# Mutations in a minibinder against RelE

The target was the addiction module toxin RelE from Alcaligenaceae.

Target sequence: MIDPLLGIAELPTFSRSADTLMSLTERHDLITYLAEHPKAGDVMEGTGGVRKLRWRRGSQGKSSGVRVIYYFHNELMPLYLLSLYAKGDKANLTQRERNELAGLVNVLVQIGKGKKV

Starting binder sequence: MKIVPVEIYRDGNDLTIDADLDGLSKEEKKRVKEQVKQAKKAMKEFIKEFSKDEKEFKDIKLYILLR

Predicted starting complex, target first:
């Protein structure tokens, strides 16, 4: 209660995937989970703090996991949902996706350090 | 905990915010508006940096978390 997140923001890439992969109820369940456990995802090495969360869609049964790519610095910024993909659709992010994430993360890391444009 | 959906989009040189306040008490509406203001301030630098291309940040969905 004392350290509430400022909010959770979906970037357009995440929103487009979630529109296909999740019901509204499942989306809100994920939001609730990350609000309570913002550090649950593992930090991806070499990304400056991007986290990957393995998460199950509630209505899909046992093999319907998704991978949530997000950035959380602290409660002074929103938690940013960067990307989403279904387990089994890909083993790893594509080169293009990694490049896009690297650009986004660089901006978020600079803001977290207090650097201004 | 209540999840309040908020749309953030560019309107010219500024950000427009459309929060779904339906079903909230007067006190809850006040808290949401305060949190949206703080979130907008925190996100402004991020949005400014990405709006150089302007295509990516036409619409951002934000969730405000009550209690």

All structures and binding outcomes described here were predicted by computation, not measured.

1. With E27→D and Q38→L, both in the binder's helix, predicted binding was stronger. Q38 had only grazed target L6, whereas leucine lay against target M77, P78 and K115. Position 27 had no lasting contact either way, so the new nonpolar packing was the likelier cause, though it was not tested alone. This variant became the parent sequence.

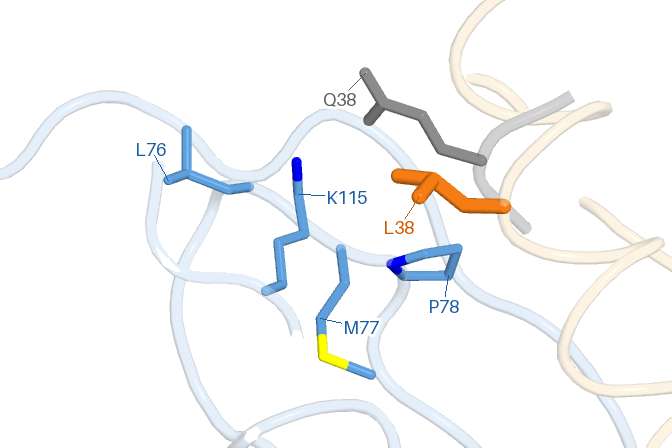
Q38→L near target M77, P78 and K115, with the old binder overlaid on the new pose (old side chain gray, new orange, target residues blue). In every panel, a dashed line is a polar contact in that particular model; the text counts only contacts that most of the models share.

2. The strand mutations I3→E and L62→F ranked lower than the parent sequence. The larger residue 62 kept target A9 and P78 and added G7 and I8, but binder F46 lost target V107 and L108. The ring may have shifted the helix, or glutamate may have suited the edge of the interface poorly.

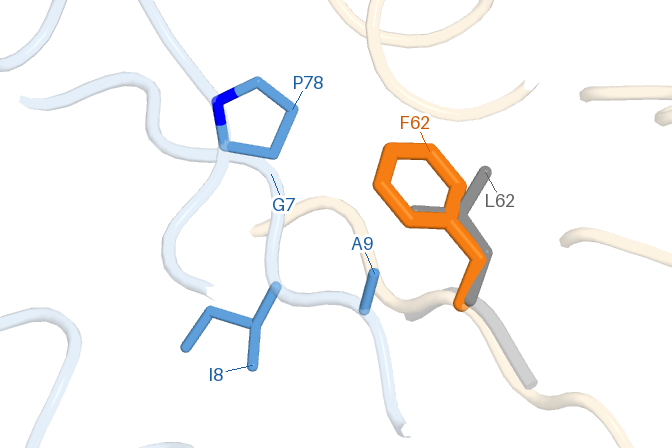
L62→F with target G7, I8, A9 and P78.

3. Pairing L38→F with L62→I made predicted binding much weaker. F38 gave up target M77 and K115 for I111 and G112, while I62 no longer reached target P78. Both replacements were hydrophobic, suggesting that shape mattered around this proline.

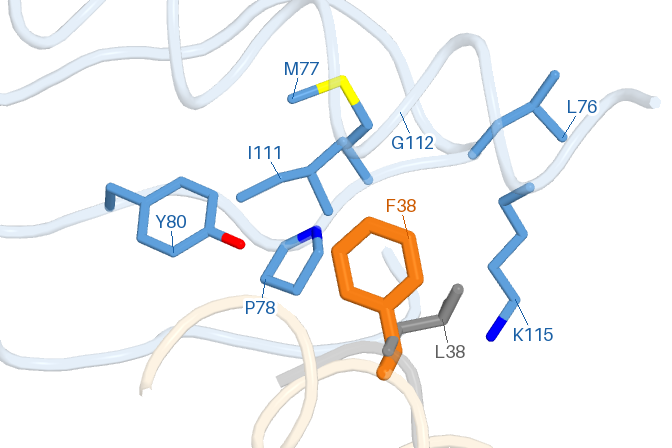
L38→F with target M77, P78, I111, G112 and K115.

4. R31→K and E45→D, in the helix, were computed to be unfavorable. Residue 31 lost a faint contact with target L6, and D45 moved against target I111, a poor partner for a carboxylate. Binder Q35 and L38 both left target P78, so these charge-preserving mutations may have acted by repositioning the helix.

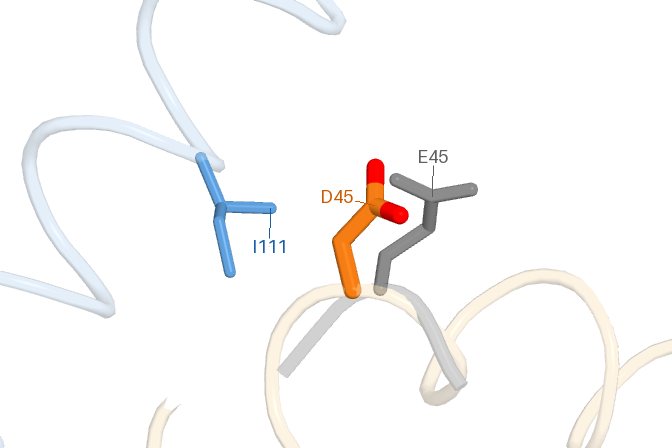
E45→D beside target I111, with the old binder overlaid on the new pose.

5. F46→M and E49→K in the helix, with F57→Y in the following loop, left predicted binding essentially unchanged. M46 kept target L11 and L104 but lost V107 and L108, K49 loosened from target V107, and Y57 lost target P12. New contacts, including binder K41 against target I111, may have compensated. The parent sequence was retained.

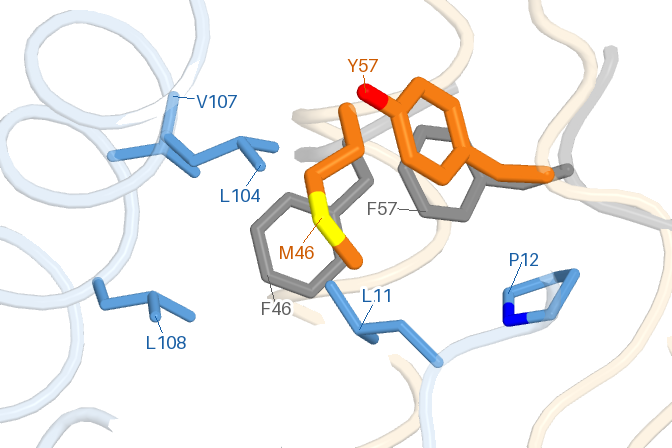
F46→M and F57→Y with target L11, P12, L104, V107 and L108.

6. The modelled interface deteriorated sharply with E45→P, I64→L and L65→Y. Residue 64 stayed marginal, but Y65, in the third strand, lost leucine's contact with target L5 and its backbone hydrogen bond to target L6. Proline touched target I111 but, lacking an amide hydrogen, could also have strained the helix.

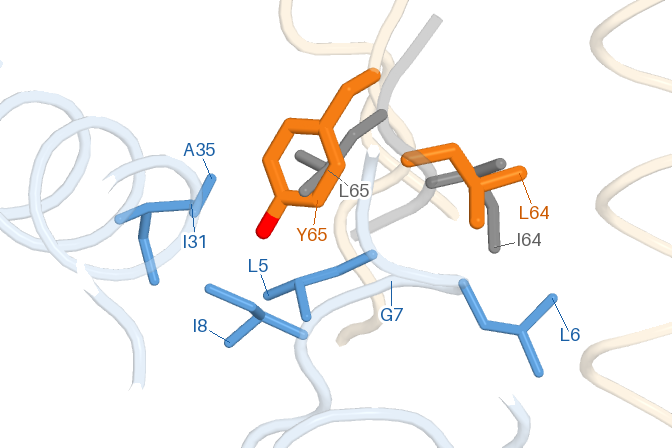
L65→Y and I64→L with target L5, L6, G7, I8, I31 and A35.

7. Shortening two third-strand residues, I60→V and I64→V, left the ranking about level. V60 only brushed target L11, where isoleucine had fitted closely, and residue 64 still skimmed target L6. Valine's good strand propensity may explain the tolerance. Neither mutation was kept.

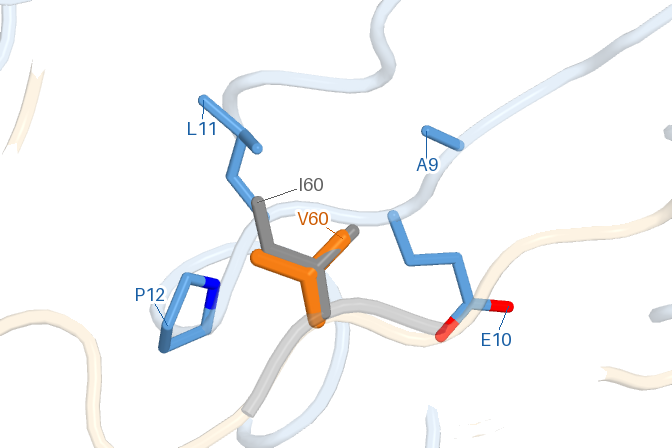
I60→V with target A9, E10, L11 and P12.

8. Predicted binding was reduced by I3→L, Q35→L and I60→L. L3 gained target H28 and I31, but L60 withdrew from target L11. In the helix, L35 reached target M77 and P78 yet could not replace glutamine's hydrogen bond to the backbone of target G7, one plausible cost among several.

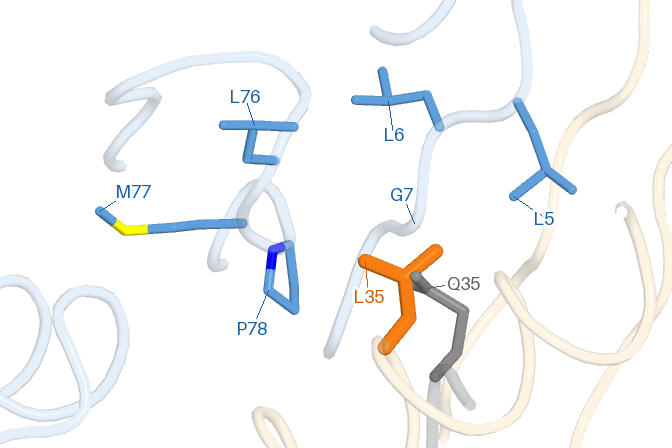
Q35→L with target L6, G7, M77 and P78.

9. The variant carrying L38→I and I64→R ranked far lower. It could not be placed reliably on the target, so no new contacts could be read. A β-branched residue might have fitted target M77 and P78 badly, or arginine might have disturbed the third strand.

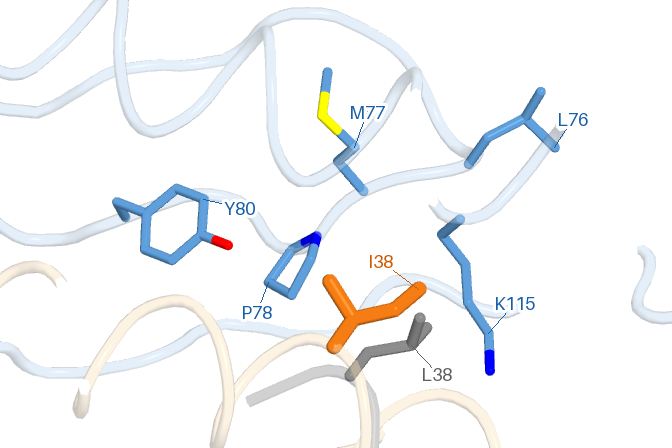
L38→I with target L76, M77, P78, Y80 and K115.

10. Combining Q35→L with the loop mutation F50→Y weakened predicted binding. Y50 gained hydrogen bonds to the backbone of target G103 and L104, while residue 35 lost its bond to target G7. As in variant 8, binder F46 left target V107 and L108, which pointed toward the shared L35 without isolating it.

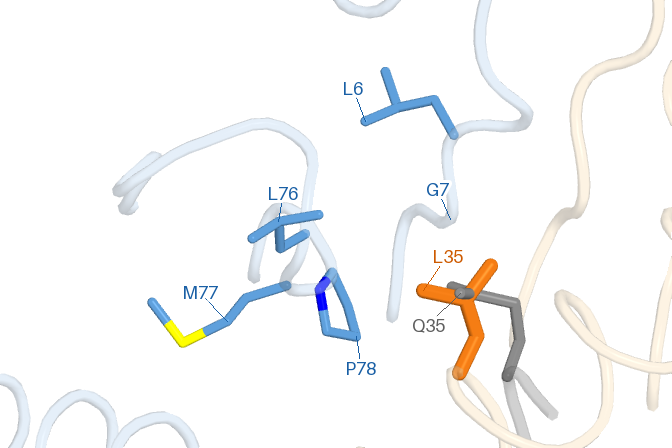
Q35→L with target L6, G7, M77 and P78.

11. R31→K, E45→D and Y63→H together were computed to be strongly unfavorable. No dependable binding arrangement emerged. Only Y63→H distinguished this from variant 4, so it accounted for the further decline. Tyrosine, in the third strand, had hydrogen-bonded to target E10 and covered target I31; the smaller, more polar histidine probably could not do both.

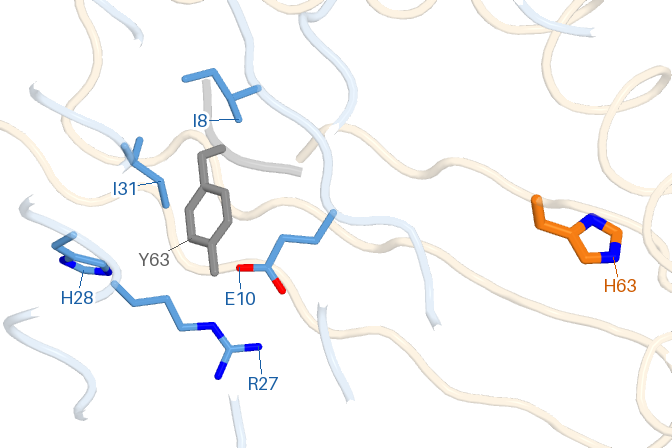
Y63→H with target I8, E10 and I31, the variant overlaid on the earlier design's pose.

12. Three charge reversals, E49→K, K55→E and E56→K, improved predicted binding. The contacts offered little explanation: K49 loosened from target V107, loop residue 55 stayed clear of the target, and K56 just reached target P12. Binder Q35 bonded to the backbone of target L76 and binder K41 met target I111, but both had also done so in variant 5, without net benefit. This became the parent sequence.

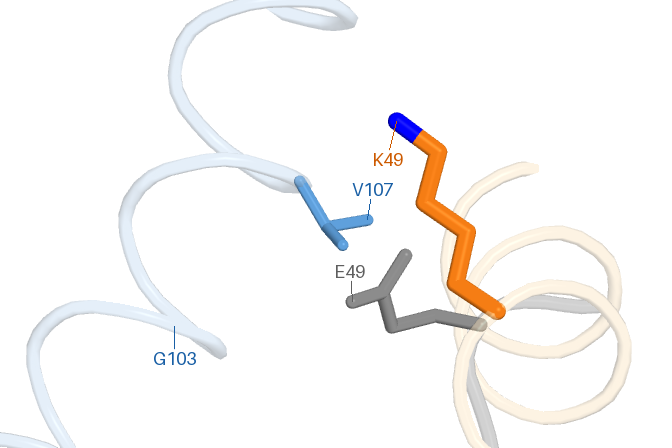
E49→K beside target G103 and V107.

13. With F46→V and Y63→M, the modelled interface deteriorated. Valine, probably too short for the hydrophobic patch, lost target L11 and L108. M63 preserved the backbone pairing with target I8 but gave up the hydrogen bond to target E10. Either loss could have been responsible.

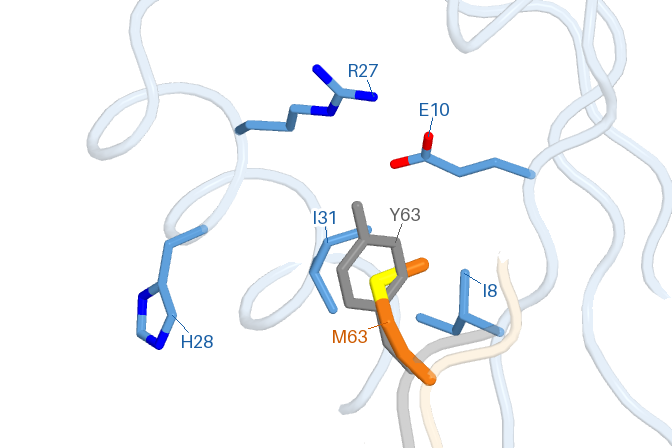
Y63→M with target I8, E10 and I31.

14. F46→M with D59→H made no appreciable difference to predicted binding. Methionine, long and flexible, still reached target L11, L104 and V107, missing only L108. Residue 59, in the third strand, remained peripheral near target E10 and P12. The parent sequence stood.

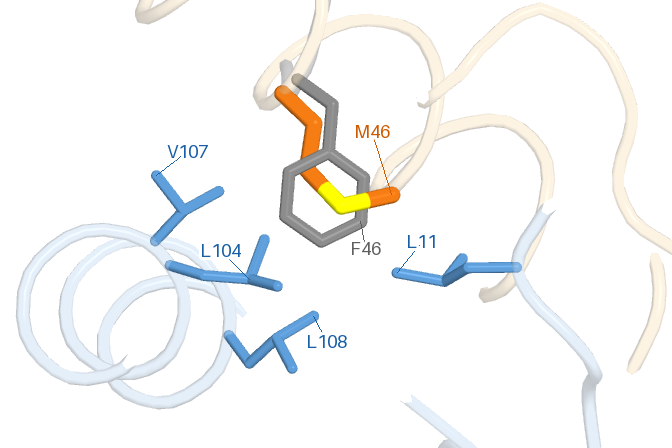
F46→M with target L11, L104, V107 and L108.

15. K58→D and L66→F ranked higher. Loop residue 58 still only skimmed target P12. L66 had made no lasting contact, but phenylalanine lay against target I2 and P4, and binder M1, D27 and R31 also engaged the target's N-terminal segment. The ring plausibly helped hold that segment, although K58→D was not tested separately. Both mutations entered the parent sequence.

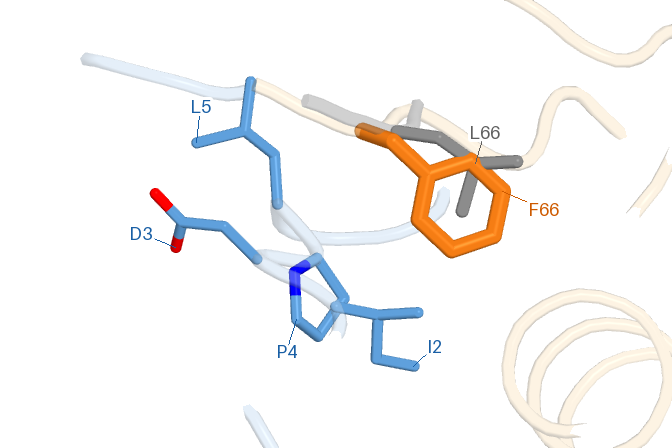
L66→F with target I2, D3, P4 and L5.

16. Predicted binding was practically unchanged by F46→M, F50→W and D59→H. M46 kept all of phenylalanine's partners, W50 occupied the same site on target G103 and L104, and H59 settled against target P12. The hydrophobic patch apparently accepted different large side chains, but the mutations were not adopted.

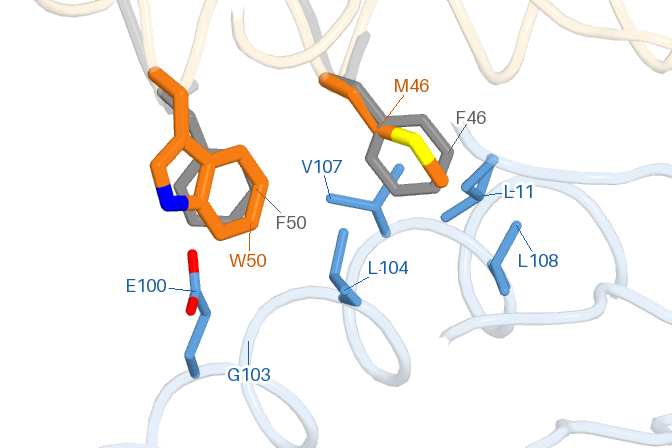
F46→M and F50→W with target L11, G103, L104, V107 and L108.

17. D59→I and L65→Y greatly reduced predicted binding. I59 stayed peripheral, but Y65 turned from target L5 toward T32 and A35, and its backbone hydrogen bond moved from target L5 to L6. Binder M1 and R31 lost contacts with the target's N-terminal segment. Tyrosine had also accompanied a steep drop in variant 6, suggesting it was too bulky here.

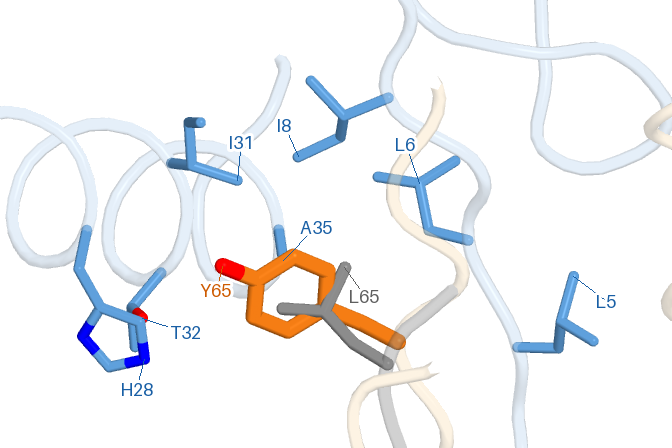
L65→Y with target L5, L6, I31, T32 and A35.

18. The loop mutations F50→W and F57→Y ranked alongside the parent sequence. Both rings kept target L104, W50 added target V107, and Y57 hydrogen-bonded to target E100. Binder R67 lost its salt bridge to target E36, perhaps offsetting those gains. Neither mutation was carried forward.

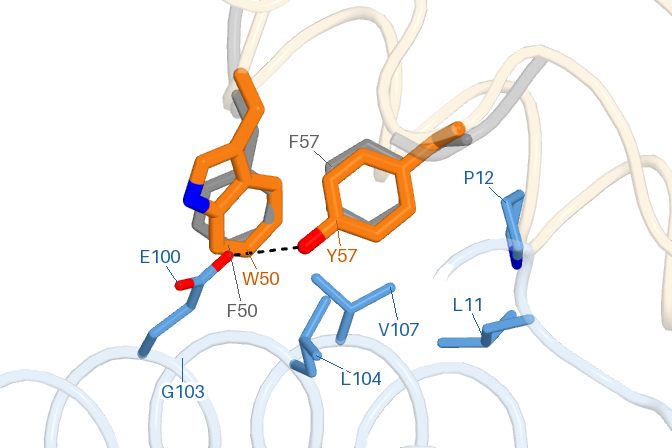
F50→W and F57→Y with target E100, G103, L104 and V107.

The best design was variant 15, carrying E27→D, Q38→L, E49→K, K55→E, E56→K, K58→D and L66→F. It ranked far higher than the starting binder, and its interface was predicted with confidence.

Final binder sequence: MKIVPVEIYRDGNDLTIDADLDGLSKDEKKRVKEQVKLAKKAMKEFIKKFSKDEEKFDDIKLYILFR

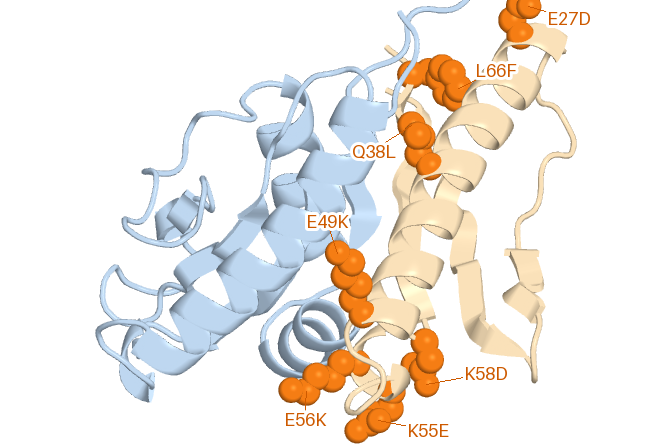
The final complex, with the target pale blue, the binder pale orange and side chains that differ from the start as orange spheres.

The predictions favored a binder strand whose residues 61, 63, 65 and 67 paired with the backbone of target E10, I8, L5 and D3. Along it, they favored tyrosine at 63 for target E10 and I31, leucine at 62 and 65, and phenylalanine at 66 for target I2 and P4. On the helix side, they favored glutamine at 35, leucine at 38 against target M77 and P78, and large hydrophobic residues over target L11, L104, V107 and L108: phenylalanine or methionine at 46, with aromatics at 50 and 57.

The clearest substitution to avoid was histidine at binder position 63. Tyrosine at 65, leucine at 35, valine at 46, methionine at 63, and phenylalanine or isoleucine at 38 or 62 also appeared only in lower-ranked variants, though their effects were never separated from those of accompanying mutations.